# Tuning a nanobody against a DUF5678 protein

The target is a DUF5678 domain-containing protein from Bacillales. Its site spans a strand of hydrophobic residues and lysines, a glutamate-rich helix and nearby loops.

Target sequence: MNWEDVRQAFPKHWVLIEATGAYTNGQSERILEEITPLKKFSNSPEAMRAYQEIHREEPNRELYVLHTSRKRPNIIEKKRVGVRR

Starting nanobody: QVQLQESGGGLVQAGGSLRLSCAASGRSISLFTMGWFRQAPGKEREFVAAIIPIGDSTYDADSVKGRFAISRDNAKNTVYLQMNSLKPEDTAVYYCAAAYGTRNPFGEENYRYWGQGTQVTVSS

In silico complex, binder last:
């Protein structure tokens, strides 16, 4: 699924998603090409707790908490060199 | 850190029914893909059914489709396998398994946590 597919499937929800296909463009923006939605939530605290639980147990998974009202994910990847947002 | 305990196995006549339970402790199962696998003597462990956390969508192996149903009760932290129209070929040890969200519920290698199994024996 792409982000628009997720928005149409789970409108007006907080979602915990996994990026299963992604790349960073020349502007340090993380572009999500393939998304697996893991769970939907009605509020951000529940979504964040779920994120934290999975991240603690499986830190190498690329996970995001986003609200589906956002037209674009707008994810900026921090690079190690120079530590930027 | 999630522990899984199966129960409800036993001896049943062909055409009968059983309901297996998988009680989880340590973590809520609400974020987990939960699966049932089975292993008959001398055979490889095979996928039976799974339920994913988003939308509670379910998956069934072709060999059990229409006869078995997986379900989940998050309040009891328990997953069930309703087994109807049982056949001698369903005789196996049944295992409950869990993984944090996955897009591929069929492969046993995708599950991190496993129960010890419960024996189901279907007599002719």
């Amino acid at each position: 699924m792409n982000w628009e597919d997720v928005r149409q499937a789970f409108p007006k929800h907080w979602v915990l998603i996994e990026a299963t296909g992604a790349y960073t463009n020349g502007q340090s923006e993380r572009i999500l090409e393939e998304i697996t939605p893991l769970k939907k939530f009605s509020n951000s605290p529940e979504a964040m707790r779920a994120y934290q639980e999975i991240h603690r147990e499986e830190p190498n998974r690329e996970l995001y908490v986003l609200h589906t009202s956002r037209k674009r994910p707008n994810i900026i990847e921090k690079k190690r060199v120079g530590v930027r947002r | 850190q999630v522990q899984l305990q199966e129960s409800g196995g036993g001896l049943v006549q062909a055409g009968g029914s059983l309901r297996l339970s998988c009680a989880a402790s340590g973590r809520s199962i609400s974020l987990f893909t939960m699966g049932w696998f089975r292993q008959a003597p001398g055979k490889e462990r095979e996928f039976v059914a799974a339920i994913i956390p988003i939308g509670d969508s379910t998956y069934d192996a072709d060999s059990v489709k229409g006869r078995f149903a997986i379900s989940r009760d998050n309040a009891k932290n328990t997953v069930y396998l309703q087994m109807n129209s049982l056949k001698p070929e369903d005789t196996a040890v049944y295992y409950c398994a869990a993984a944090y969200g996955t897009r591929n519920p069929f492969g046993e290698e995708n599950y991190r946590y496993w129960g010890q199994g419960t024996q189901v024996t279907v007599s002719s």

Numbering is sequential along each chain and follows no antibody scheme. At the start, the binder's CDR2 loop meets the target strand around L38, CDR3 meets the helix around E57, and CDR1 touches both. All structures and binding changes here are computed predictions, not measurements. Each round mutates the best binder so far, called the reference.

## CDR3 and target E58

Round 1 makes A99->V, replacing an alanine with no stable target contact. Compared with the starting design, the predicted binding outcome is a gain. V99 only grazes target E58, but binder L31 now packs against target I54, and binder R103 against target T20. The branched side chain may help position the loop. V99 is carried forward.

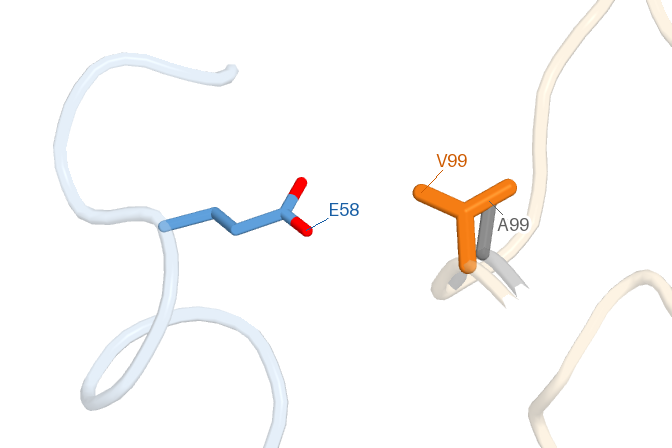
A99->V beside target E58, with the old side chain gray, the new one orange and the target blue. Dashes in these pictures mark polar contacts in a single prediction; a bond that most other predictions lack is treated as absent in the text.

Round 2 pairs N110->L with R112->K. Neither residue holds a steady contact in the reference, although R112 formed a salt bridge with target E58 at the start. The variant gains predicted affinity. K112 restores that bridge, while L110 makes no lasting contact. The charge pair is a plausible cause, but neither mutation is tested alone. Both enter the reference.

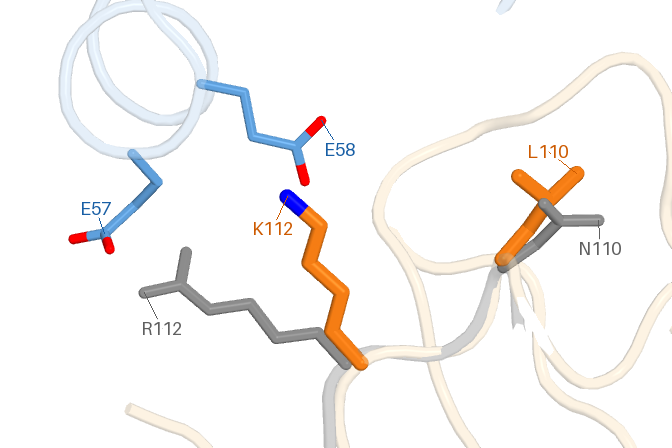
N110->L and R112->K, with target E57 and E58.

## CDR2 and CDR3 around the strand and target R61

Round 3 combines I54->V and G101->W. Binder I54 rests against target F10, P37, L38 and K39 and shares a backbone hydrogen bond with L38. The backbone of G101 bonds to target R61. In silico, the pair should sharply lower affinity. No reliable bound arrangement emerges. Valine may cover too little of the hydrophobic patch, or tryptophan may not fit where glycine sits.

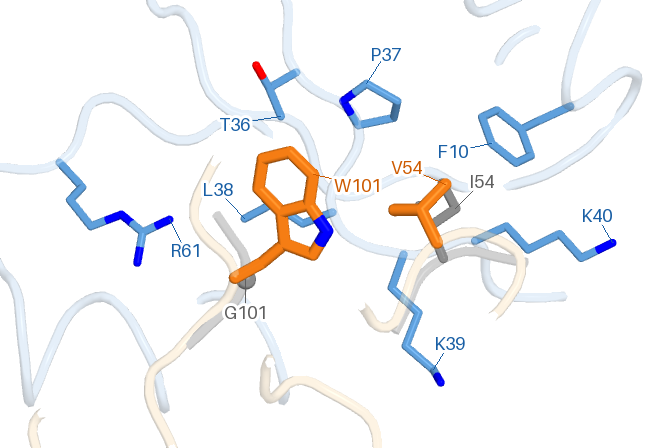
I54->V and G101->W, with target F10, T36 to K40, and R61.

Round 4 tries R103->G, removing a side chain that lies against target T36 in the current reference. The computed binding outcome is a loss. Glycine only brushes T36, so reduced packing or a looser loop may be responsible. The reference keeps R103.

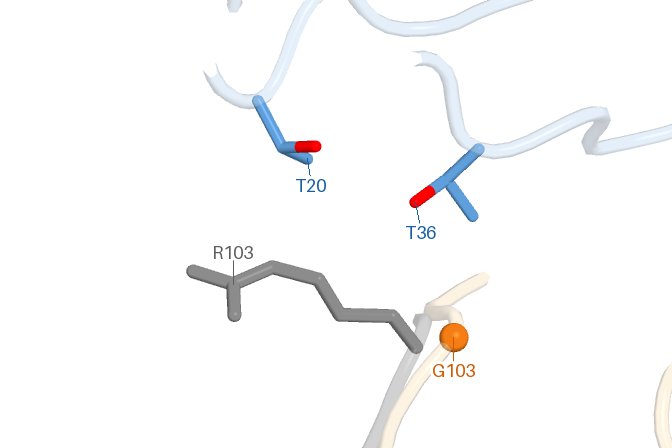
R103->G near target T20 and T36.

Round 5 makes G101->Q and K112->H, at the backbone bond to target R61 and the salt bridge to target E58. The variant shows a large loss of predicted affinity and cannot be placed with confidence. Glutamine may crowd the loop, and mostly neutral histidine is a poor substitute for lysine's charge.

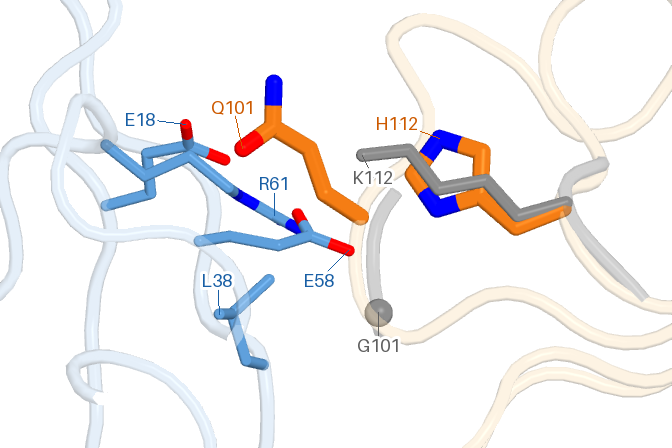
G101->Q and K112->H overlaid on the reference pose, with target E18, L38, E58 and R61.

Round 6 changes CDR2 with P53->Y and I54->N. Binder P53 lightly touches target L38 and K39, while its neighbor covers the hydrophobic patch. In silico, affinity should fall steeply. The complex is too uncertain to read contacts from. Losing proline may relax the loop, and polar asparagine is probably ill suited to the patch.

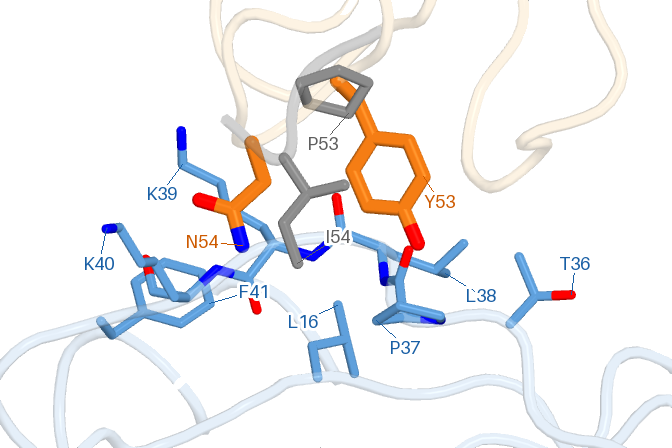
P53->Y and I54->N overlaid on the reference pose, with target L16 and T36 to F41.

Round 7 joins P53->N to T102->D. Both original residues make only glancing contacts, P53 with target L38 and K39, and T102 with target T36, L38 and R61. Against the reference, the modelled binding outcome is a large loss. Binder N53 gains a hydrogen bond to the target L38 backbone, binder S30 gains one to target K39, and D102 skims the strand. However, binder I54 and G101 lose their backbone bonds, which suggests that new hydrogen bonds need not repay those displaced.

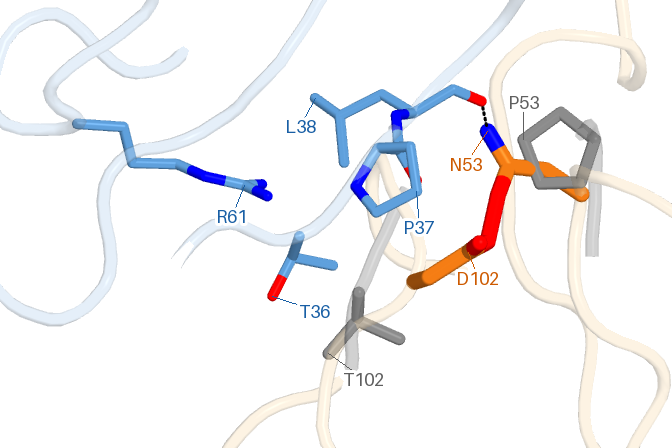
P53->N and T102->D, with target T36, P37, L38 and R61.

## The helix contacts and the interface rim

Round 8 tests R27->Q with I54->V. Binder R27 forms salt bridges with target E53 and E57, though it sits near the like charge of target R56. Binder I54 covers the strand patch. Predicted affinity drops heavily, and no dependable pose remains. Glutamine cannot form salt bridges and valine offers less packing surface, so either could contribute.

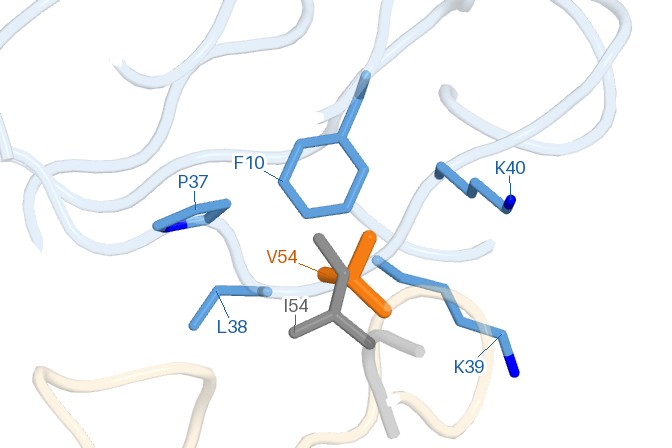
I54->V, with target F10 and P37 to K40.

Round 9 makes F106->R at a CDR3 position with no persistent target contact. In silico, this should leave affinity about the same. Arginine finds no partner either, which probably explains why such a different side chain is tolerated. The reference is unchanged.

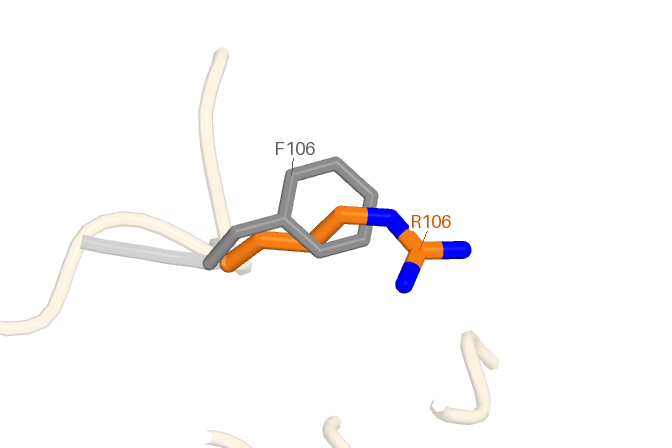
F106->R, with no target residue near enough to draw.

Round 10 combines Y100->H and T102->Y. Binder Y100 lies across target E53, I54, E57 and E58, hydrogen-bonds to E53, and bonds through its backbone to target R61. T102 touches the target only lightly. The predicted binding outcome is a large loss, with no trustworthy pose. Histidine may lack the reach and surface of Y100, or a ring at 102 may crowd the strand.

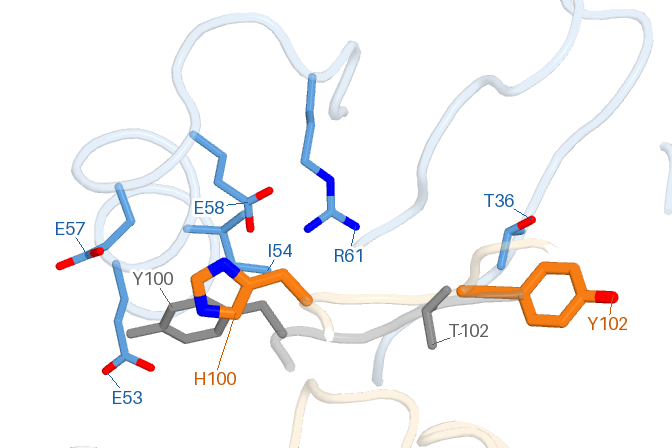
Y100->H and T102->Y, with target T36, E53, I54, E57, E58 and R61.

Round 11 makes G101->E and K112->R, changing the partners of target R61 and E58, respectively. The variant loses much predicted affinity, and its placement is uncertain. Arginine preserves the charge and is present in the starting design, so suspicion falls on E101. Even with a positive target residue nearby, this position may need glycine's small size or backbone freedom.

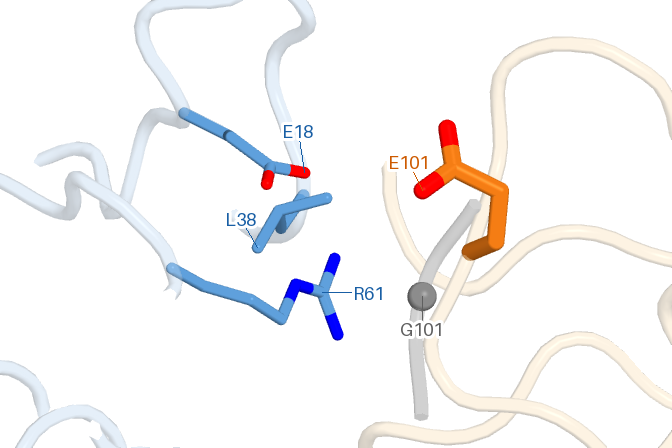
G101->E, with target E18, L38 and R61.

Round 12 pairs L31->Y with Y100->D. Binder L31 nestles among target K39, A50 and E53, while Y100 spans the helix. In silico, these mutations should greatly weaken binding. No convincing complex forms. Tyrosine may be too bulky between strand and helix, and aspartate replaces a ring with a negative charge likely to repel the target's glutamates.

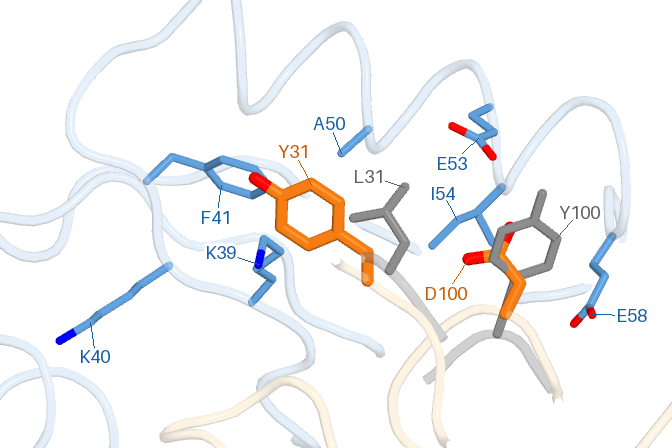
L31->Y and Y100->D overlaid on the reference pose, with target residues including K39, A50, E53 and E58.

Round 13 introduces S57->R in CDR2 and L110->E in CDR3, where neither residue steadily engages the target. Relative to the reference, the computed binding outcome is a wash. The new residues also lack stable contacts, and binder R103 loses its packing on target T36 at no evident net cost. Both positions seem permissive, and neither mutation is kept.

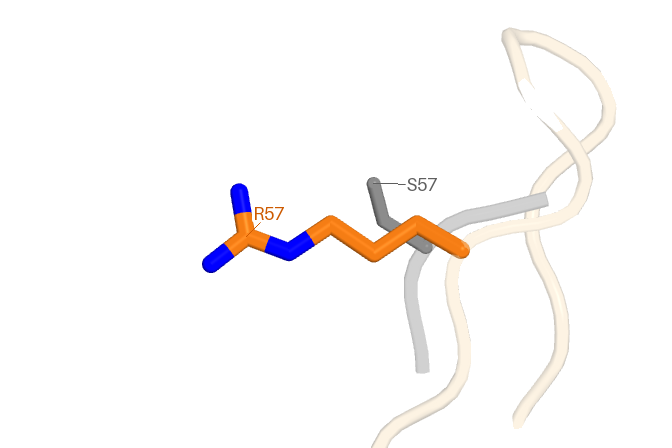
S57->R, with no target residue near enough to draw.

Round 14 tries Y100->Q and T102->E, replacing the ring on the helix and the threonine that brushes the strand. The variant shows a large drop in predicted affinity, and its contacts cannot be assigned reliably. Glutamine can hydrogen-bond but lacks a broad aromatic face, which may matter here. The added glutamate could also contribute.

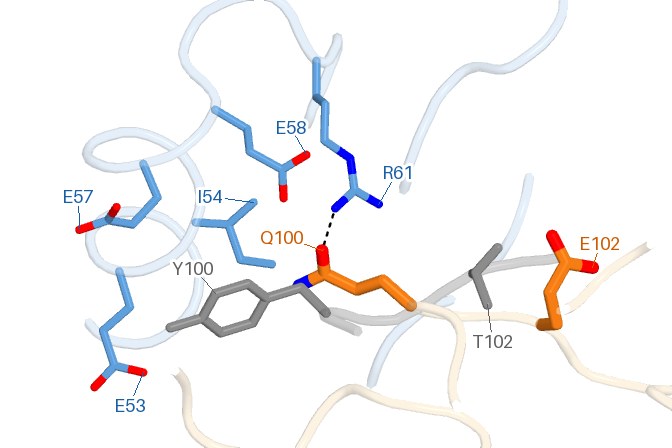
Y100->Q and T102->E, with target E53, I54, E57, E58 and R61.

## In and around the hydrophobic contacts

Round 15 makes V99->Y. The valine neighbors binder Y100 but has no steady target contact in the reference. In silico, the mutation should lower affinity. Y99 makes no firm contact either. Binder T102 gains a hydrogen bond and packing on the strand, but binder I54 and G101 lose their backbone bonds, and binder R27 loses its salt bridge to target E53. The extra bulk probably shifts how the loops sit, and V99 stays.

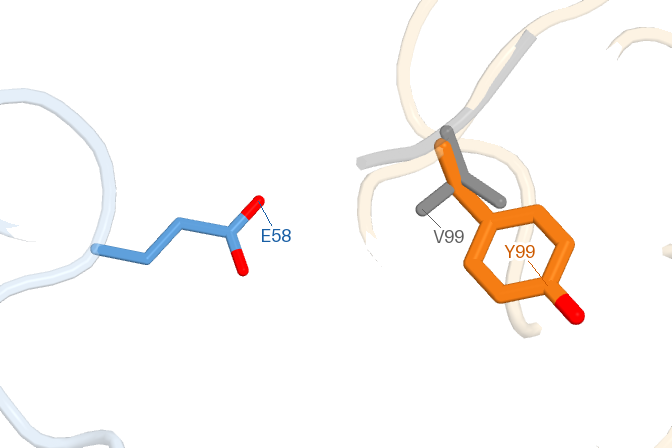
V99->Y beside target E58.

Round 16 combines G55->D with R103->G. In CDR2, G55 has no stable target contact, while R103 leans on target T36. Against the reference, the predicted binding outcome is a gain. D55 grazes target F10, G103 grazes T36, and binder I54 extends its packing to target K40. Since R103->G alone fares worse on this same reference, the benefit points to D55, at least alongside G103. Aspartate may settle CDR2 or complement the strand's lysines, although no salt bridge appears. Both mutations are carried forward.

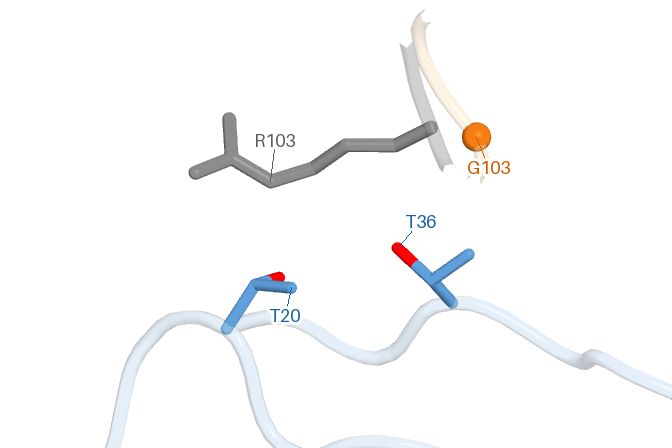
R103->G, with target T20 and T36.

Round 17 makes L31->I and G103->S. Binder L31 packs against target K39, A50 and E53, and G103 just reaches target T36. The variant suffers a large loss of predicted affinity. Yet I31 keeps the same partners and adds target I54, while S103 still brushes T36. The contacts do not explain this result, and neither mutation is kept.

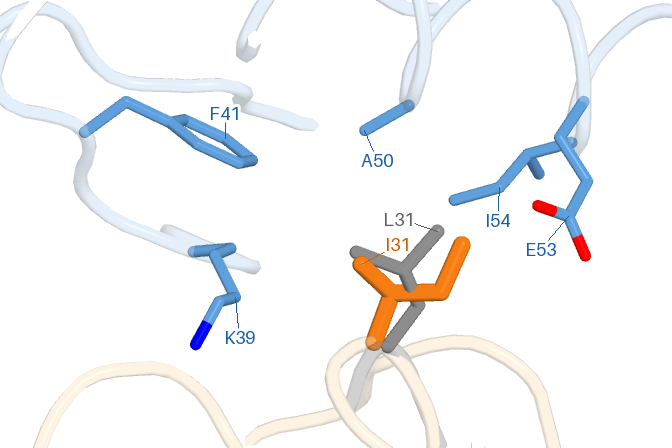
L31->I, with target K39, F41, A50, E53 and I54.

## The whole interface

The best design comes from round 16 and carries G55->D, A99->V, R103->G, N110->L and R112->K. Its interface is modelled with confidence, and its predicted binding is far better than that of the start.

Final sequence: QVQLQESGGGLVQAGGSLRLSCAASGRSISLFTMGWFRQAPGKEREFVAAIIPIDDSTYDADSVKGRFAISRDNAKNTVYLQMNSLKPEDTAVYYCAAVYGTGNPFGEELYKYWGQGTQVTVSS

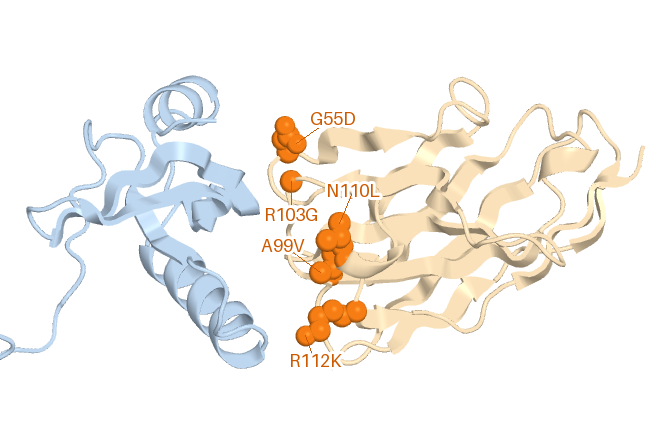
The final complex, with the target pale blue, the binder pale orange and side chains that differ from the start as orange spheres.

The predictions favor keeping the binder's central contacts: positive R27 beside the helix glutamates, the S30 backbone bonded to target K39, aliphatic L31 between strand and helix, hydrophobic I54 on the strand, aromatic Y100 across the helix, and tiny G101 against target R61. S30 is never mutated and the others change only in pairs, so these individual preferences are inferences.

The predicted gains come from around that core: a compact valine at 99, aspartate at 55 together with glycine at 103, and lysine at 112 introduced with leucine at 110. The lysine's salt bridge, however, is not among the final design's steady contacts. Binder positions 57, 106 and 110 appear to tolerate charged side chains.

The predictions disfavor a bulky ring at 99, glycine at 103 without D55, and every tested combination that replaces binder P53 or a central contact. They also disfavor acquiring new contacts at the expense of the backbone hydrogen bonds to target L38 and R61.